The target is an AsnC family protein from Pelagimonas varians.

Target sequence: MTCLFVQIQCRPGTTYKVADEIALREFHSELYSTSGQYELLMKLYVPEDEDVGKYINAKLMDIDGIERTFTTLTFKAF

Starting nanobody, numbered sequentially rather than by an antibody scheme: QVQLQESGGGLVAAGGSLRLSCAASGNFYRVVKWGWYRQAPGKERELVASINSGGTTKYADSVKGRFTISRDNAKNTVYLAMASLKPEDTAVYYCAARVQLSDPNSYDEVKYKEYWGQGTQVTVSS

In silico complex, binder last:
């Protein structure tokens, strides 16, 4: 399992709706609202044999309100 | 830079049928979700039907069993087959699309945006 972080930018007024939808789908390990350019930060684990971009997109693309995502890979936990 | 063009509206007698089409053109990776909405004079715009990338459909209760949404991904086109039309179905029908603008193979950034057509009039006479 590869640990990933996804920053999620939401259309104004939709952040809680997007967060609720992610929570209902239960594919994430942690979800936070954040300051800055993005409204949400999601931590999740992806099977190592999966295409990361396609995996994340399949989980998020049907959630109305998401305008942009940015995915950060991790290599090592300290 | 994405445009949606509806077609297929018009005047039809009650009990008749129409088929609406909406095509997306421009610079984008794919349409992830299509919706048909309608707005009658003096009423709020309402969802009529939607279809997501996996083919899952949703219908307003007032049109279940009479309307069928379908999509042709190769043509970037959505359809609404309307049967057993009633005067109450008279409205301007709008196509909406949630579009993925960026290639998911570049895992770092993905962009989405919603687009609307200009609408097509459907009039059902008694």
């Amino acid at each position: 399992m590869t640990c990933l972080f996804v920053q999620i930018q939401c259309r104004p007024g939709t952040t809680y709706k997007v967060a609720d939808e992610i929570a209902l789908r239960e594919f994430h390990s942690e979800l936070y609202s954040t300051s800055g350019q993005y409204e949400l930060l999601m931590k999740l684990y992806v099977p190592e044999d999966e295409d990361v971009g396609k995996y994340i997109n399949a989980k998020l693309m049907d959630i109305d309100g998401i305008e942009r995502t940015f995915t950060t890979l991790t290599f090592k936990a300290f | 830079q994405v445009q949606l063009q509806e077609s297929g509206g018009g005047l039809v007698a009650a009990g008749g049928s129409l088929r609406l089409s909406c095509a997306a053109s421009g610079n984008f990776y794919r349409v992830v979700k299509w919706g048909w909405y309608r707005q009658a004079p003096g009423k709020e715009r309402e969802l009529v039907a939607s279809i997501n990338s996996g083919g899952t459909t949703k219908y307003a209760d007032s049109v279940k069993g009479r309307f069928t949404i379908s999509r042709d991904n190769a043509k970037n086109t959505v359809y609404l087959a309307m049967a057993s039309l009633k005067p109450e179905d008279t409205a301007v029908y709008y196509c909406a699309a949630r579009v993925q603008l960026s290639d998911p193979n570049s895992y770092d950034e993905v962009k989405y945006k919603e687009y609307w057509g200009q609408g097509t009039q459907v009039t059902v006479s008694s």

Every structure and binding verdict here comes from computation, and none has been measured experimentally.

## Variant 1: D108E and Y112F

In the binder's CDR3 loop, D108 touches target F70 and pairs backbones with T71. Binder Y112 rests against target M61, I66 and E67 and hydrogen-bonds to N57. What happens when D108E lengthens the acid and Y112F removes the hydroxyl?

Prediction: The variant is more likely to bind, by the model, and becomes the running best. Both positions keep their contacts except the bond to N57, and binder Y107 gains contact with target V52. The hydroxyl seems dispensable in this oily spot, though neither substitution can be credited alone.

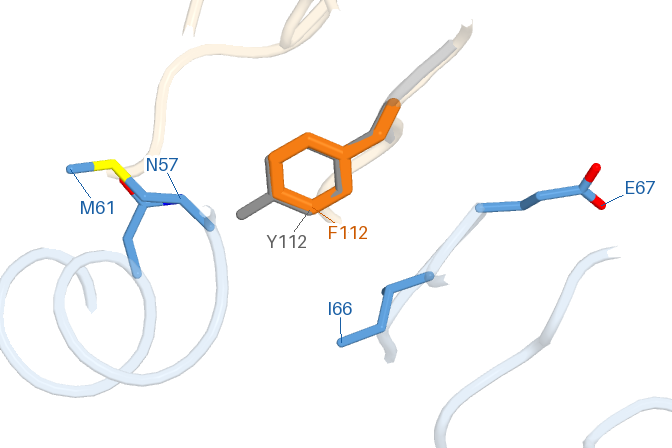
Y112F beside target N57, M61, I66 and E67, with the old side chain gray, the new one orange and target residues blue. Here and below, any dashes link polar atoms that lie close in one sampled model; some don't hold up in repeat predictions, and the text doesn't count them.

## Variant 2: N105D and K111R

Binder N105 grazes target K54, while binder K111 leans on target R68. How do N105D and K111R, both in CDR3, fare?

Prediction: By the model, binding becomes more likely, and both substitutions carry forward. R111 still meets R68, while D105 forms a salt bridge with K54. That charge pair may explain the gain, despite the like charge of target D51 nearby.

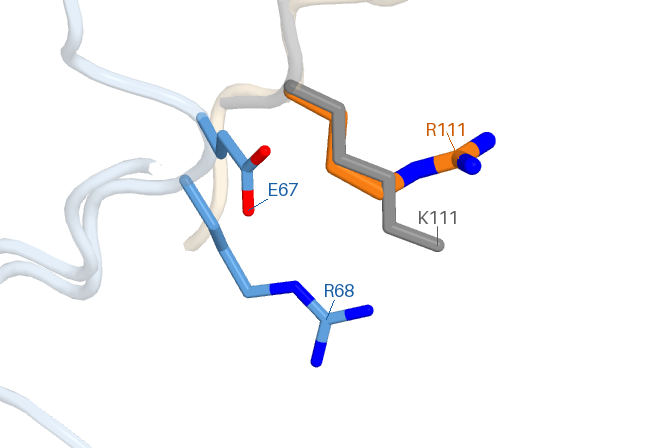
K111R beside target E67 and R68.

## Variant 3: V110I

V110 in CDR3 holds target T69 through a backbone hydrogen bond. Does the extra carbon of V110I matter?

Prediction: The model finds this variant far more likely to bind, making it the running best. I110 keeps the bond and reaches I56 and N57 on the target's helix, probably filling space that valine leaves empty. Elsewhere, binder S53 settles against target M61, and binder D105 against target K54.

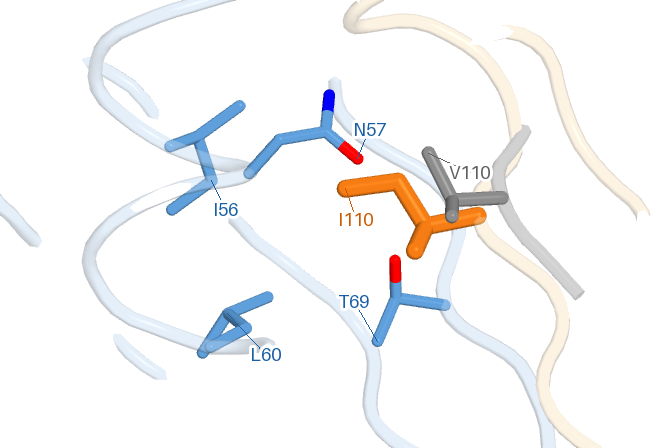
V110I with target I56, N57, L60 and T69.

## Variant 4: R98F

R98 in CDR3 hydrogen-bonds to the backbone of target I63 and I66, but lies near the target's positive R11. What does an uncharged ring, R98F, do here?

Prediction: Binding is far less likely, by the model. F98 only brushes the target, and binder E114 loses its salt bridge to R11. Arginine's hydrogen bonds, which phenylalanine cannot supply, apparently outweigh any repulsion.

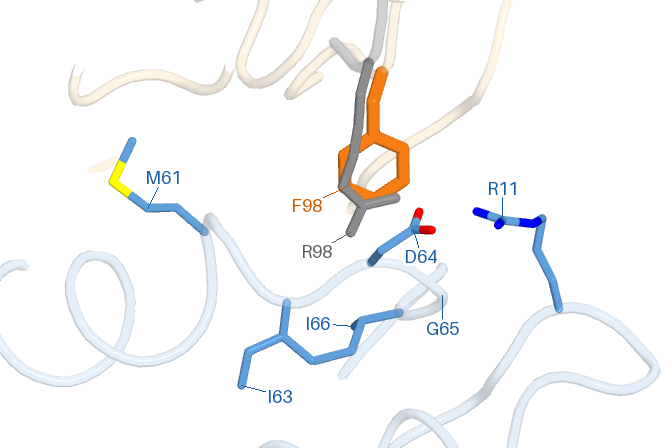
R98F among target R11, M61, I63 and I66.

## Variant 5: S106R and Y107W

In CDR3, the S106 backbone bonds to target N57. Binder Y107 lies against target V52, T71 and L73, its backbone bonding to T71. What follows from enlarging both, with S106R and Y107W?

Prediction: The model makes this variant far less likely to bind. R106 finds no lasting partner, and W107 adds contact with target G53 but loses the T71 bond. The bulk may displace the loop's backbone.

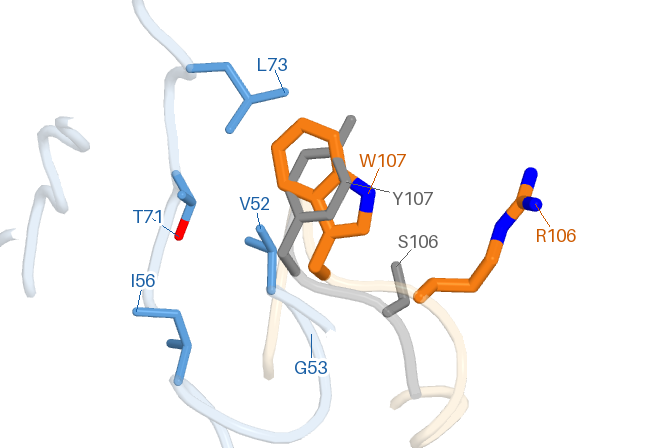
Y107W and S106R with target V52, G53, T71 and L73.

## Variant 6: D105N and F112Y

Binder D105 touches target K54, and binder F112 covers target M61 and I66. What if D105N and F112Y restore the starting residues?

Prediction: By the model, this variant is far less likely to bind than the running best. Y112 regains its bond to target N57, but N105 leaves K54. Losing the acid may be costly, although the hydroxyl could share the blame.

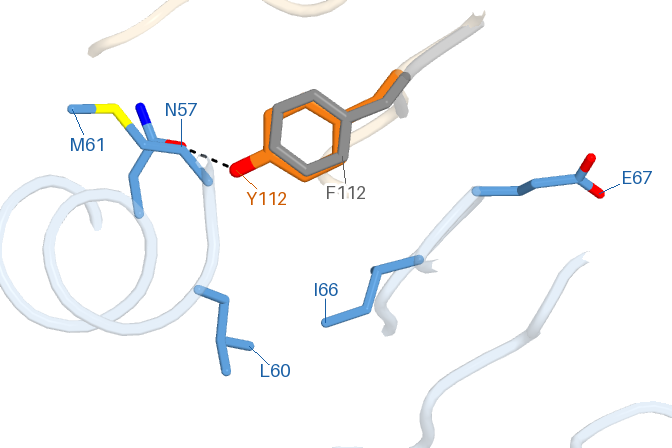
F112Y near target N57, M61, I66 and E67.

## Variant 7: R30L and I110N

R30 in CDR1 rests on target M61, while binder I110 fits against target I56 and N57. How does an oily R30L combine with a polar I110N?

Prediction: The pair is less likely to bind, by the model. L30 hardly reaches M61, and N110 trades its packing for hydrogen bonds to target N57 and T69. Polar bonds may be a poor replacement for that packing, though R30L clouds the comparison.

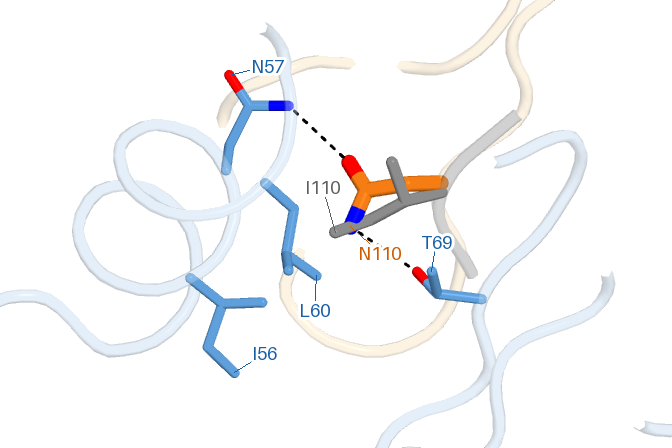
I110N with target I56, N57, L60 and T69.

## Variant 8: S53F and S106G

S53 in CDR2 touches target M61 and hydrogen-bonds to D62, and the backbone of binder S106 bonds to target N57. What do S53F and S106G bring?

Prediction: Binding becomes far less likely in the model. F53 still touches M61 but loses the D62 bonds, and G106 has no stable contact. The missing hydroxyl at 53, a loop loosened by glycine, or both could be responsible.

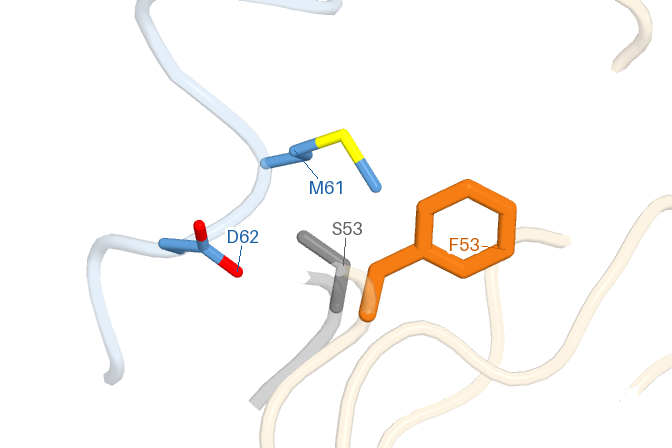
S53F beside target M61 and D62.

## Variant 9: K33W and E114Q

K33 in CDR1 forms a salt bridge with target D64, as E114 in CDR3 does with target R11. What happens when K33W and E114Q remove these binder charges?

Prediction: The model rates the variant less likely to bind. W33 makes no lasting contact, and Q114 merely grazes D64. The lost bridges probably help, though their separate worth is unknown.

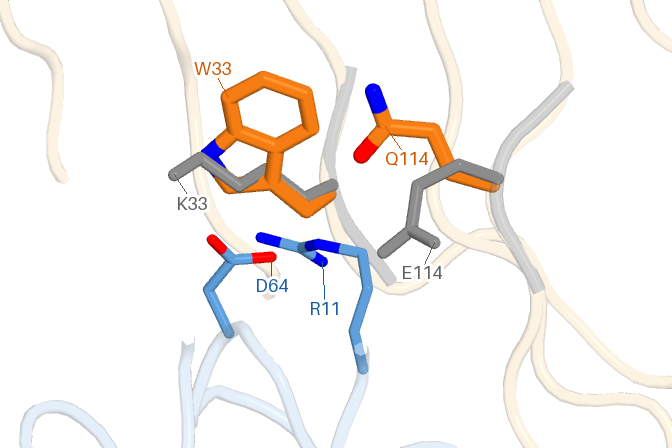
E114Q and K33W with target R11 and D64.

## Variant 10: D105Y and Y107R

Binder D105 meets target K54, and binder Y107 covers target V52, T71 and L73. How does the loop respond to D105Y and Y107R?

Prediction: This design is far less likely to bind, by the model. Y105 still touches K54, but R107 only skims the target, and binder P104 and S106 lose their bonds to target N57. Arginine probably suits the oily patch poorly, and the lost acid may add to the cost.

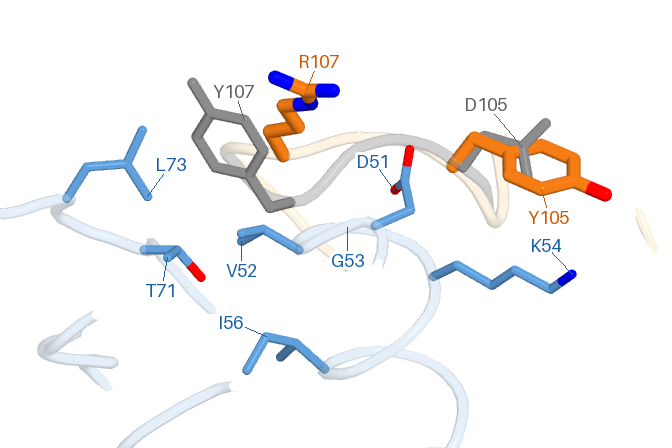
Y107R and D105Y with target V52, K54, T71 and L73.

## Variant 11: E108Y and I110V

Binder E108 pairs backbones with target T71, while binder I110 presses on target I56 and N57. Where do E108Y and I110V lead?

Prediction: In the model, binding is far less likely. Both positions keep their backbone bonds, but V110 no longer reaches the helix. Variant 3 suggests that this loss matters, while the effect of Y108 remains unclear.

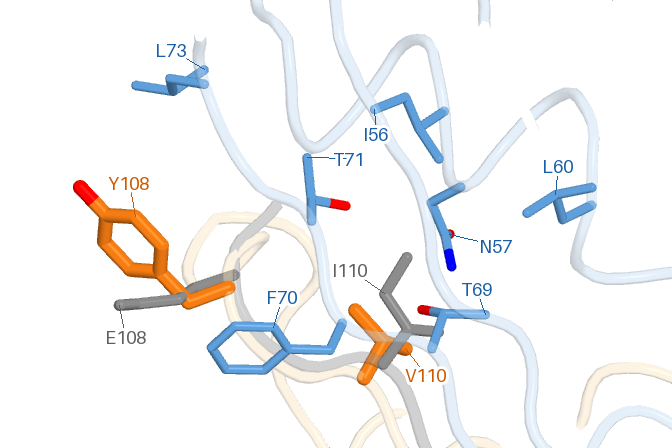
I110V and E108Y with target I56, N57, T69, F70 and T71.

## Variant 12: D105E

Binder D105 sits against target K54. What does a longer acid, D105E, change?

Prediction: The variant is about as likely to bind, by the model, so the running best keeps D105. E105 touches K54 and forms a salt bridge with it, suggesting that either acid suits this lysine.

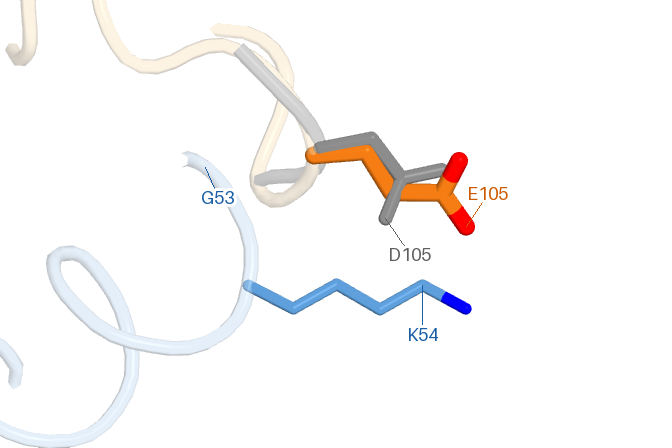
D105E beside target G53 and K54.

## Variant 13: F112W

Binder F112 lies on target M61 and I66 and pairs backbones with E67. How does the larger ring of F112W fare?

Prediction: By the model, it leaves the nanobody less likely to bind. W112 additionally touches target N57, L60 and T69, but binder R30 and S53 lose contact with M61. The ring may win its contacts by shifting the neighboring loops.

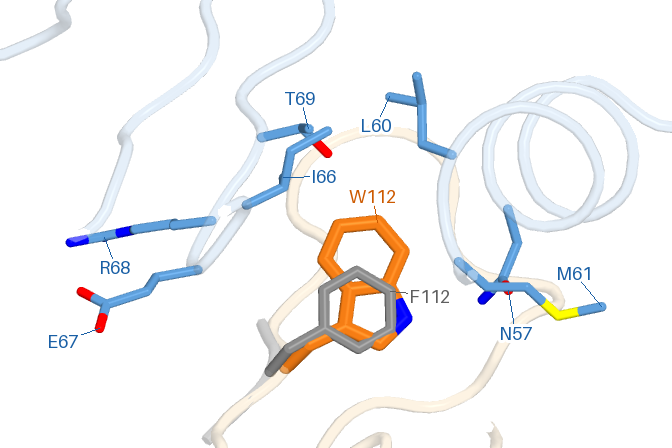
F112W among target N57, L60, M61, I66 and T69.

## Variant 14: I110Y

Binder I110 nestles against target I56 and N57. What does the aromatic substitution I110Y do?

Prediction: The model judges binding far less likely. Y110 keeps those contacts and hydrogen-bonds to the backbone of target G53, yet binder R30 and S53 come away from target M61. Tyrosine may be too large to let the rest of the binder sit closely.

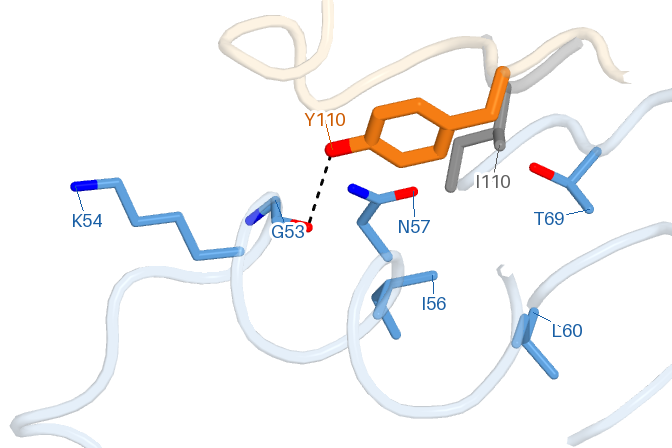
I110Y with target G53, I56, N57 and T69.

## Variant 15: D105S

The running best still has D105 against target K54. What comes of D105S, a small neutral substitution?

Prediction: The variant is far less likely to bind, by the model. S105 has no stable partner, and binder P104 loses its backbone bond to target N57. Since glutamate is tolerated here, negative charge probably helps hold this stretch in place.

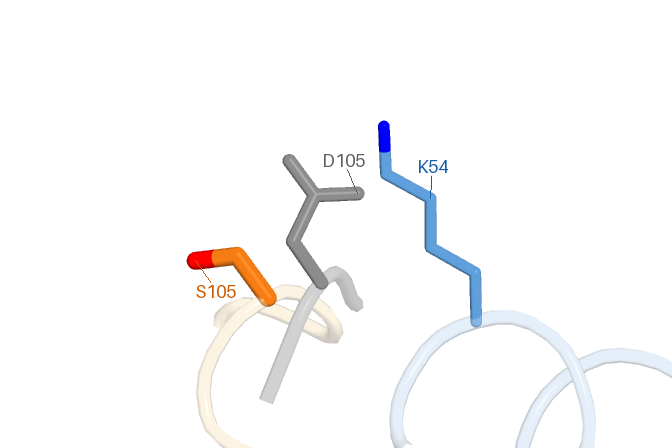
D105S beside target K54.

## Variant 16: R30S and D105S

Binder R30 touches target M61, and binder D105 touches target K54. What if R30S accompanies D105S?

Prediction: Compared with the running best, the model again finds binding far less likely. S30 loses its hold, and S105 only brushes target D51 and G53. D105S alone produces a large drop, so this says little about position 30.

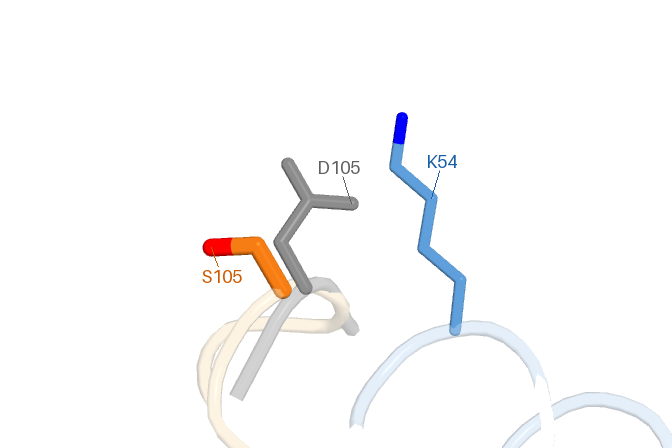
D105S in this variant, shown with target K54.

## Variant 17: E109N

E109 in CDR3 lies against target R68 and F70, forming a salt bridge with R68. What is the effect of a shorter, neutral side chain, E109N?

Prediction: By the model, the likelihood of binding is about unchanged, and the running best keeps E109. N109 retains the F70 contact but loses R68, so that salt bridge appears dispensable.

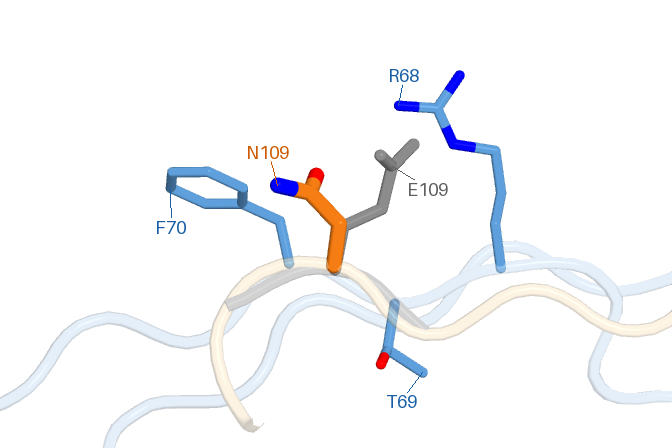
E109N beside target R68, T69 and F70.

## What the predictions favor

The overall best is variant 3, which carries N105D, D108E, V110I, K111R and Y112F. By the model, it is far more likely to bind than the starting nanobody, and its interface is predicted with confidence.

Final sequence: QVQLQESGGGLVAAGGSLRLSCAASGNFYRVVKWGWYRQAPGKERELVASINSGGTTKYADSVKGRFTISRDNAKNTVYLAMASLKPEDTAVYYCAARVQLSDPDSYEEIRFKEYWGQGTQVTVSS

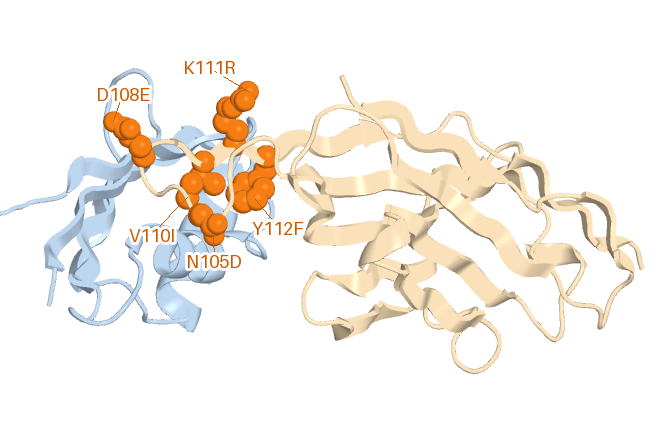
The final complex, with the target pale blue, the binder pale orange and side chains that differ from the start as orange spheres.

The predictions favor a CDR3 that runs along the target's strand, with binder positions 108, 110 and 112 pairing backbones with target T71, T69 and E67. Its hydrophobic side chains need the appropriate size. Isoleucine at 110 suits target I56 and N57 better than valine or tyrosine does, and phenylalanine at 112 suits target M61 and I66 better than tryptophan.

Among polar residues, the predictions favor arginine at binder position 98, bonding to the target's backbone, and either acid at 105, facing target K54. Binder Y107, S106, S53, K33 and E114 also look worth keeping, though that evidence comes only from paired substitutions. Position 109 can do without its charge.

The changes to avoid are neutralizing position 105, giving up the hydrogen bonds of R98, and adding bulk at 110 or 112, where new local contacts come with losses in the binder's other loops.